The target was the bacterial UPF0225 protein SAMN05216199_3422: MTAGAFGKASGPQPCACGSGATYDACCGPLHRGEAVAETAEALMRSRYAAFALGLSDYLLATWHPRTRPATIDLDTALEWVRLEVLDTTGGGRGDSEGEVEFTAHHREDGRRGQLHERSRFVRRGGRWFYLDGVVG

The starting design was a 72-residue minibinder: DKEKIQKEFRKMYKKYKKKYKDLKENGSTSLTISEIKSFLKFYEENKEYLNFSDPQYIIFIRRLKRLLKKLQ

The target site combined hydrophobic residues, including F51, W63, L74, L78, W80 and L115, with the acidic D73, D75, E108 and D109 and the basic R111. The binder met it mainly through helix 3, with further contacts from helices 1 and 2. All structures and outcomes came from comparing computed predictions, not from measurement.

## Step 1: Y16->I and Q56->Y

The binder bearing Y16->I and Q56->Y was predicted to engage the target about as tightly as the starting design, which remained the running best. Position 16 made no steady contact either way. Tyrosine 56 extended glutamine's packing on target F51 and L74 to D75, L78 and W80, and hydrogen-bonded to W80 instead of the D75 backbone. The broader contact brought this pair no net gain.

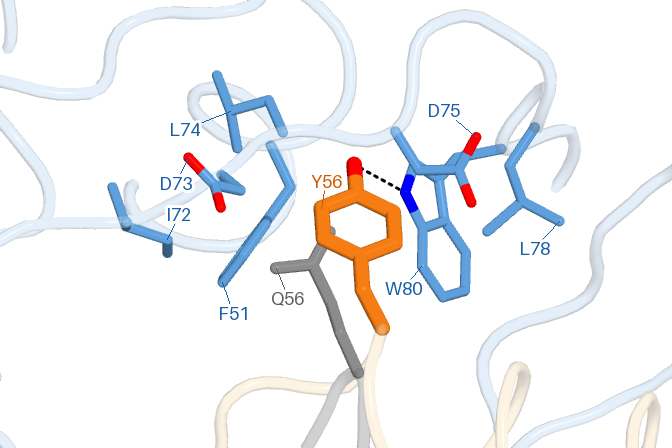
Q56->Y, with the old side chain gray, the new one orange, and target residues including F51, L78 and W80 blue. In every panel, a dashed line is a polar contact in that particular model; a bond that most other predictions lack is treated as absent in the text.

## Step 2: R63->H

For predicted binding, R63->H was detrimental. On helix 3, arginine had formed salt bridges with target D75 and E108. A shorter, mostly neutral histidine probably could not replace them, though the variant's placement was too uncertain to tell.

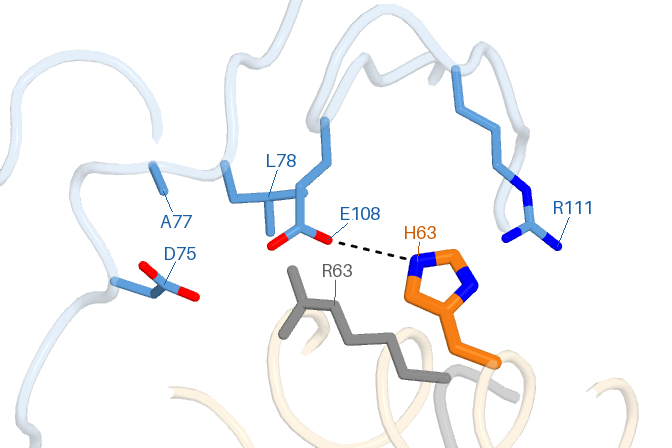
R63->H with target D75, E108 and R111.

## Step 3: R62->Q

With R62->Q, the running best was expected to remain the better binder. Arginine had hydrogen-bonded to the target backbone at Q114 and G136. The variant could not be placed reliably, but glutamine may have lacked the reach to join both.

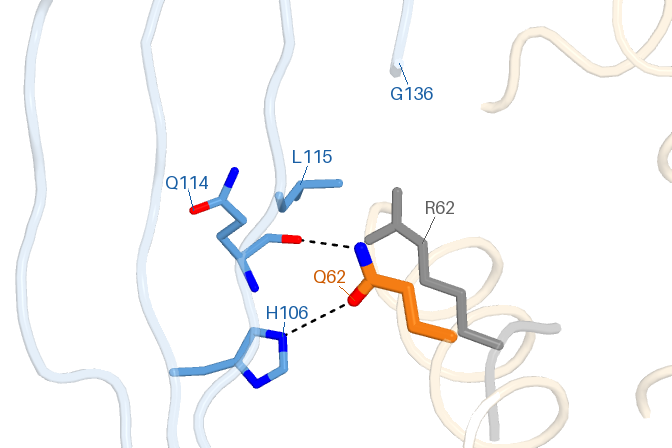
R62->Q with target Q114, L115 and G136.

## Step 4: N26->G, S53->F and K69->E

Together, N26->G, S53->F and K69->E rendered the modelled binder about as sticky as before, and were not kept. Positions 26 and 69 had no steady target contacts. Phenylalanine 53 gave up serine's contacts with target W63 and T67 and packed against R47, F51, F102, E117 and Y130, so gains and losses may have cancelled.

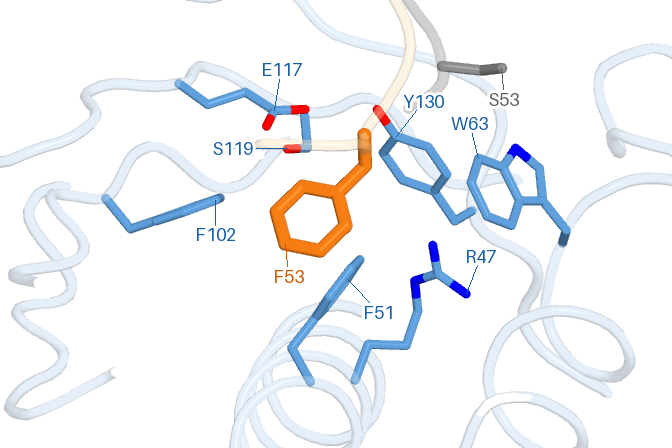
S53->F with target F51, W63, F102 and Y130.

## Step 5: Q56->I

The binder bearing Q56->I was predicted to engage the target less tightly than the running best. No dependable binding arrangement emerged. Isoleucine's side chain could not supply glutamine's hydrogen bond to the target D75 backbone, and its branched shape may have fitted poorly.

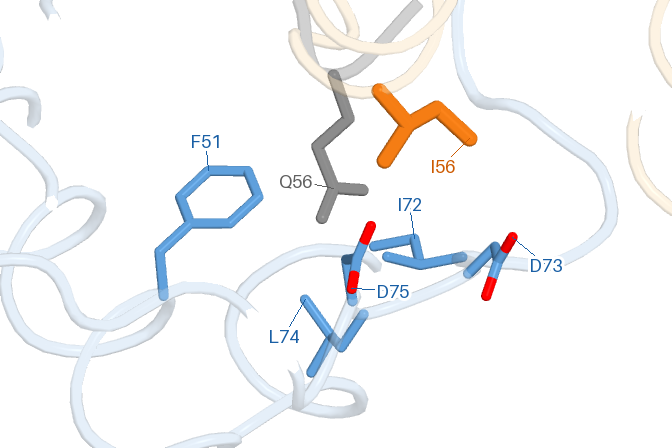
Q56->I with target F51, L74 and D75.

## Step 6: K24->I and R63->D

As far as computed binding went, K24->I with R63->D was detrimental. The pair removed the positive charges that had linked position 24 to target D109 and position 63 to target D75 and E108. The resulting complex was uncertain, and neither substitution could be blamed alone.

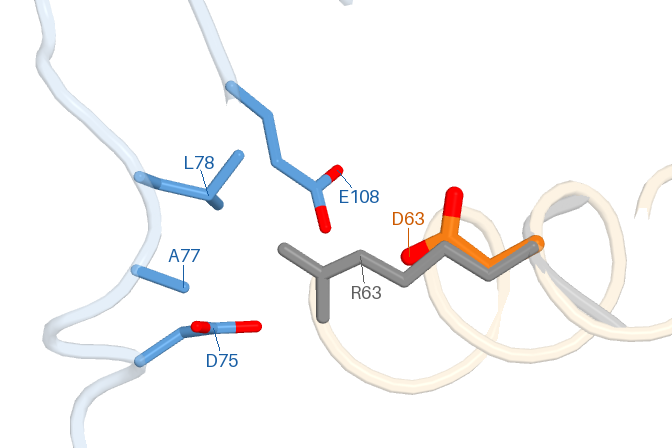
R63->D, overlaid on the earlier pose, with target D75 and E108.

## Step 7: S34->E, D54->N and Q56->Y

With S34->E, D54->N and Q56->Y, the running best was outperformed in predicted binding, and all three were carried forward. Position 34 made no steady contact. In the binder's loop, aspartate 54 had only grazed target W63 and I72, whereas asparagine, a hydrogen-bond donor, bonded to the D73 backbone. Tyrosine 56 again packed broadly and bonded to target W80.

The binder also shifted, bringing its K17 into a salt bridge with target D75 and its P55 against target W80. Since tyrosine had brought no gain in step 1, the combination may have mattered.

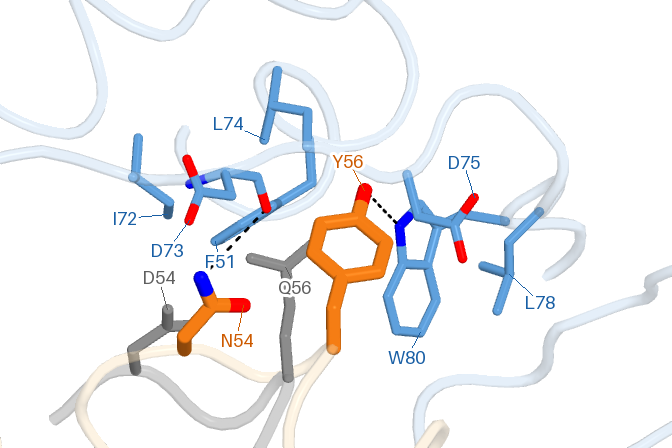
Q56->Y and D54->N with target F51, D73, L74 and W80.

## Step 8: I59->M

I59->M rendered the modelled binder far less sticky toward the target. Isoleucine had nestled against target L78, W80 and H106. Methionine yielded no trustworthy placement despite also being hydrophobic, suggesting that this patch needed a compact, branched shape.

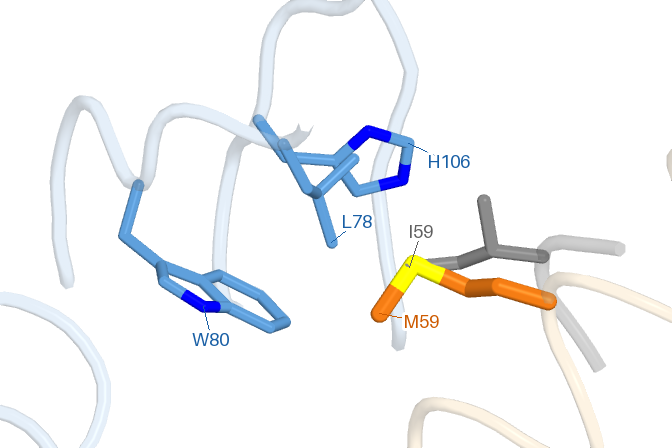
I59->M with target L78, W80 and H106.

## Step 9: K24->V, F60->L and R63->D

The binder bearing K24->V, F60->L and R63->D was predicted to hold the target less tightly than the running best. Valine 24 lost the salt bridge to target D109, aspartate 63 lost those to D75 and E108, and position 60 had no steady contact either way. New salt bridges from binder K17 and K21 apparently did not compensate.

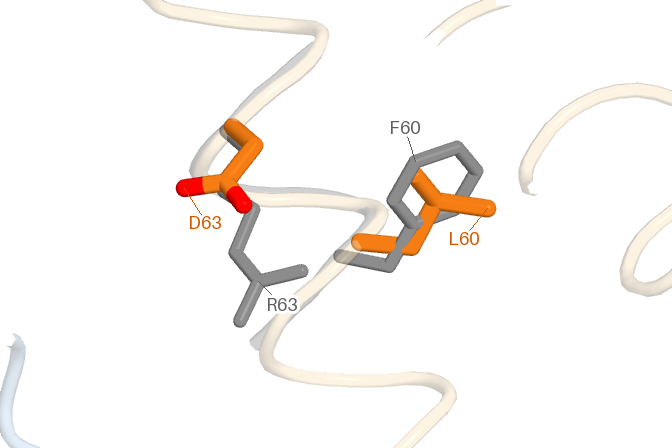
R63->D and F60->L, with the old binder overlaid on the new pose.

## Step 10: K17->H and N51->Q

For predicted binding, K17->H with N51->Q was detrimental. Histidine 17 merely brushed target D75, where lysine had formed a salt bridge. Glutamine 51 lost asparagine's packing against target V135 and only skimmed D132 and G133. Either loss could have contributed.

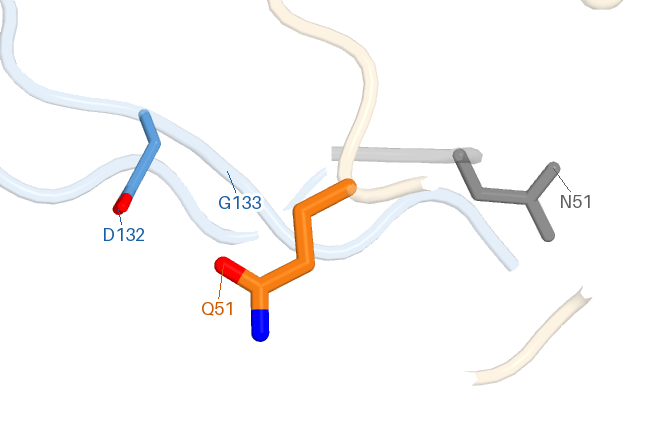
N51->Q with target D132 and G133, the old binder overlaid on the new pose.

## Step 11: S53->I

Once S53->I went in, the running best was outperformed as a predicted binder, and the substitution was kept. Serine, on helix 2, had by now been making only slight contact with target W63 and P69. Isoleucine packed against both, plausibly burying their nonpolar rings, although binder I58 lost contact with target L115.

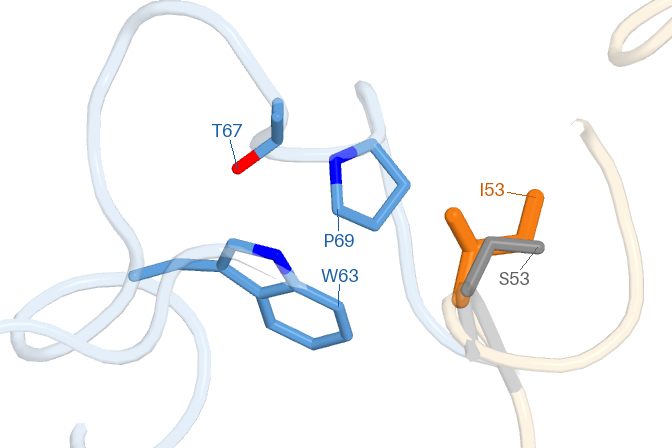
S53->I with target W63, T67 and P69.

## Step 12: P55->H

P55->H made the binder less sticky in the prediction. Proline had rested on target F51 and W80. Histidine kept F51, reached L115 and Y130, and hydrogen-bonded to E117 and Y130, but left W80. That contact, or proline's rigidity at the start of helix 3, may have been worth more than the added bonds.

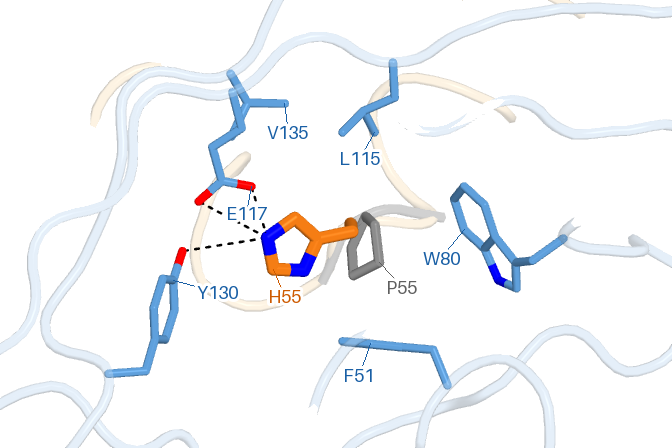
P55->H with target F51, W80, E117 and Y130.

## Step 13: I53->G, Y56->H and R63->D

The binder bearing I53->G, Y56->H and R63->D was predicted to engage the target far less tightly than the running best. Glycine surrendered the packing on target W63 and P69, histidine lost target F51 and W80, and aspartate sat near the like-charged target E108. The cost could not be divided among them.

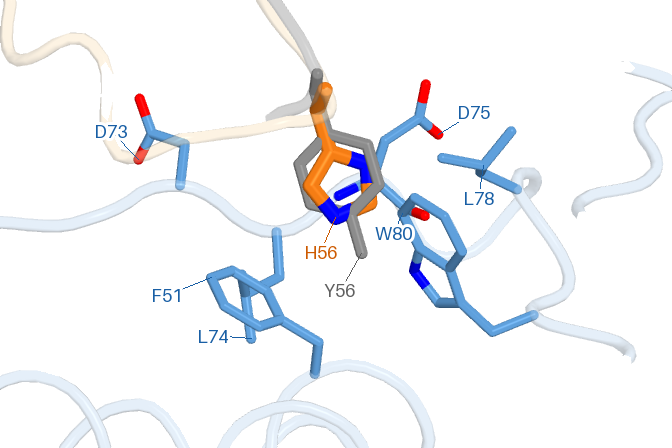
Y56->H with target F51, L74, L78 and W80.

## Step 14: K17->H

As far as computed binding went, K17->H alone was detrimental. Lysine's packing and salt bridge with target D75 gave way to a hydrogen bond, suggesting that this acid preferred a long, positively charged partner.

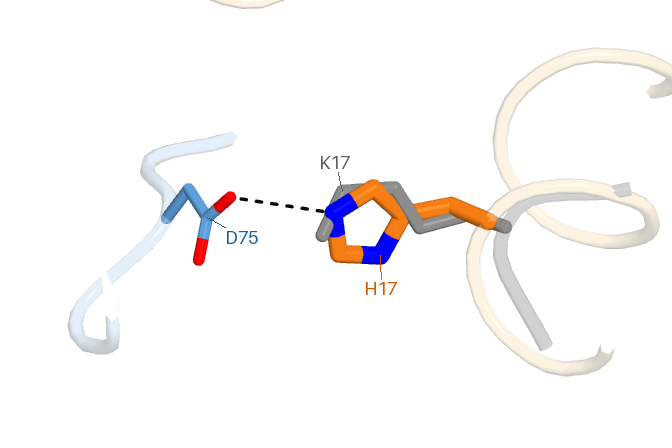
K17->H with target D75.

## Step 15: M12->Q, N54->D and Y56->Q

Against M12->Q, N54->D and Y56->Q, the running best was expected to be much the better binder. Position 12 had no steady contact. The two reversions removed the bond to the target D73 backbone and the packing on target F51, L78 and W80, while binder R10 lost its hold on target T71 and D73. This supported the value of binder N54 and Y56 without separating them.

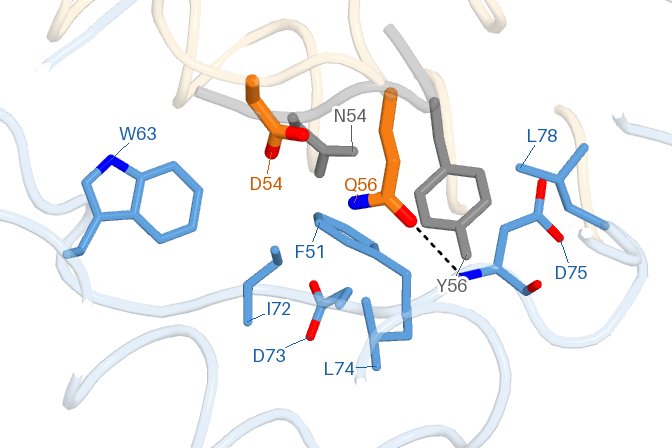
Y56->Q and N54->D with target F51, D73, L74 and L78.

## Step 16: K17->N and I59->N

K17->N with I59->N left the modelled binder far less sticky, with no reliable position on the target. Likely causes were the lost charge opposite target D75 and a polar amide replacing the hydrophobic side chain against target L78, W80 and H106.

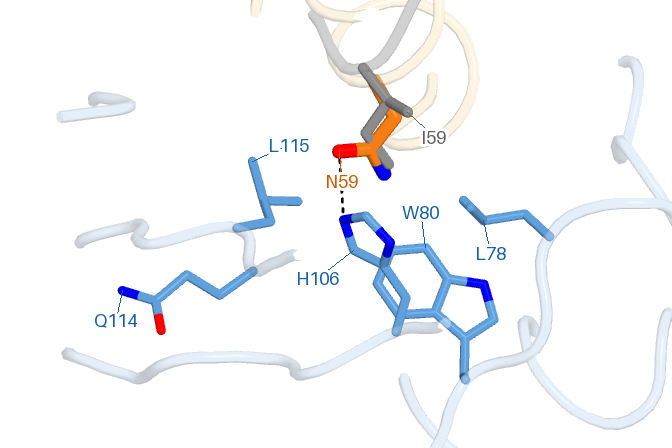
I59->N with target L78, W80 and H106.

## Step 17: K24->H and R63->D

The binder bearing K24->H and R63->D was predicted to engage the target more tightly than the running best, and replaced it. Histidine 24 traded lysine's salt bridges with target E108 and D109 for packing and a hydrogen bond on D109. Aspartate 63 exchanged arginine's acidic partners, target D75 and E108, for a salt bridge with target R111.

That bridge had not been seen in steps 6, 9 or 13, where R63->D had different companions. Its value therefore seemed to depend on context, though neither substitution was tested alone.

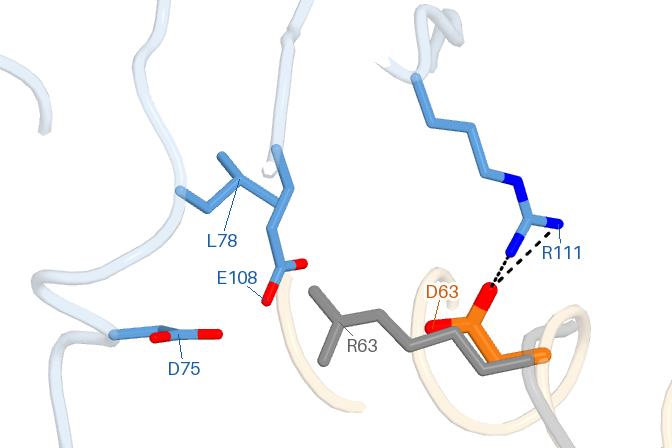
R63->D with target D75, E108 and R111.

## Step 18: I53->M and R62->H

For predicted binding, I53->M with R62->H was strongly detrimental. Methionine made only glancing contact with target W63, P69 and I72, and histidine lost arginine's bonds to the target backbone at Q114 and G136. The latter echoed step 3, but both substitutions may have contributed.

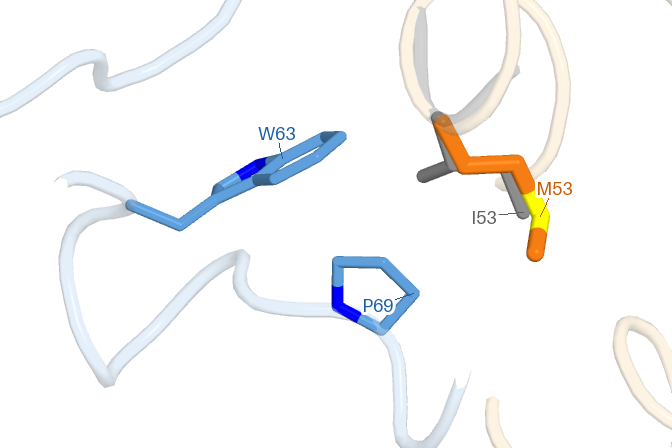
I53->M with target W63 and P69.

## The overall best design

The design from step 17 was best overall, with far better predicted binding than the start. It carried K24->H, S34->E, S53->I, D54->N, Q56->Y and R63->D.

Its sequence was: DKEKIQKEFRKMYKKYKKKYKDLHENGSTSLTIEEIKSFLKFYEENKEYLNFINPYYIIFIRDLKRLLKKLQ

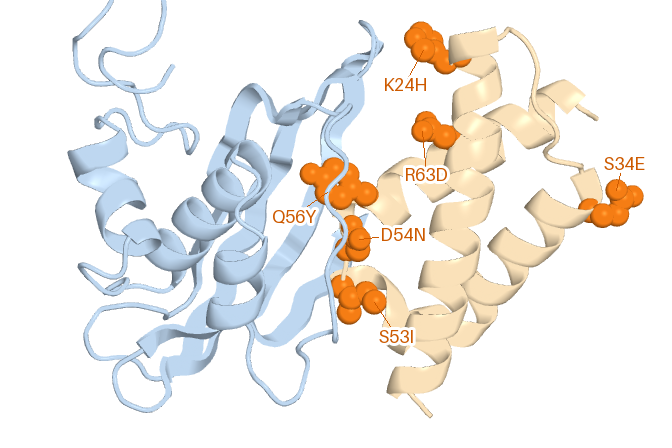
The final complex, with the target pale blue, the binder pale orange, and side chains that differ from the start as orange spheres.

The predictions favored a closely fitted hydrophobic centre on the binder: I53 against target W63 and P69, and P55, Y56 and I59 around target W80. Shape appeared to matter as well as hydrophobicity, with branched side chains preferred at 53 and 59, proline at 55, and a large, hydrogen-bonding aromatic at 56 alongside N54.

Around this centre, they favored a positive charge at binder position 17 for target D75, an amide at 54 for the target D73 backbone, and arginine at 62 for the target backbone at Q114 and G136. Binder H24 and D63 were favored as a pair, facing target D109 and R111.

They disfavored histidine at binder positions 17, 55 or 63, isoleucine at 56, methionine at 59, and the shorter side chains tried at 62. Designs that gave up the salt bridges at 63 without finding that position a new charged partner also fared worse.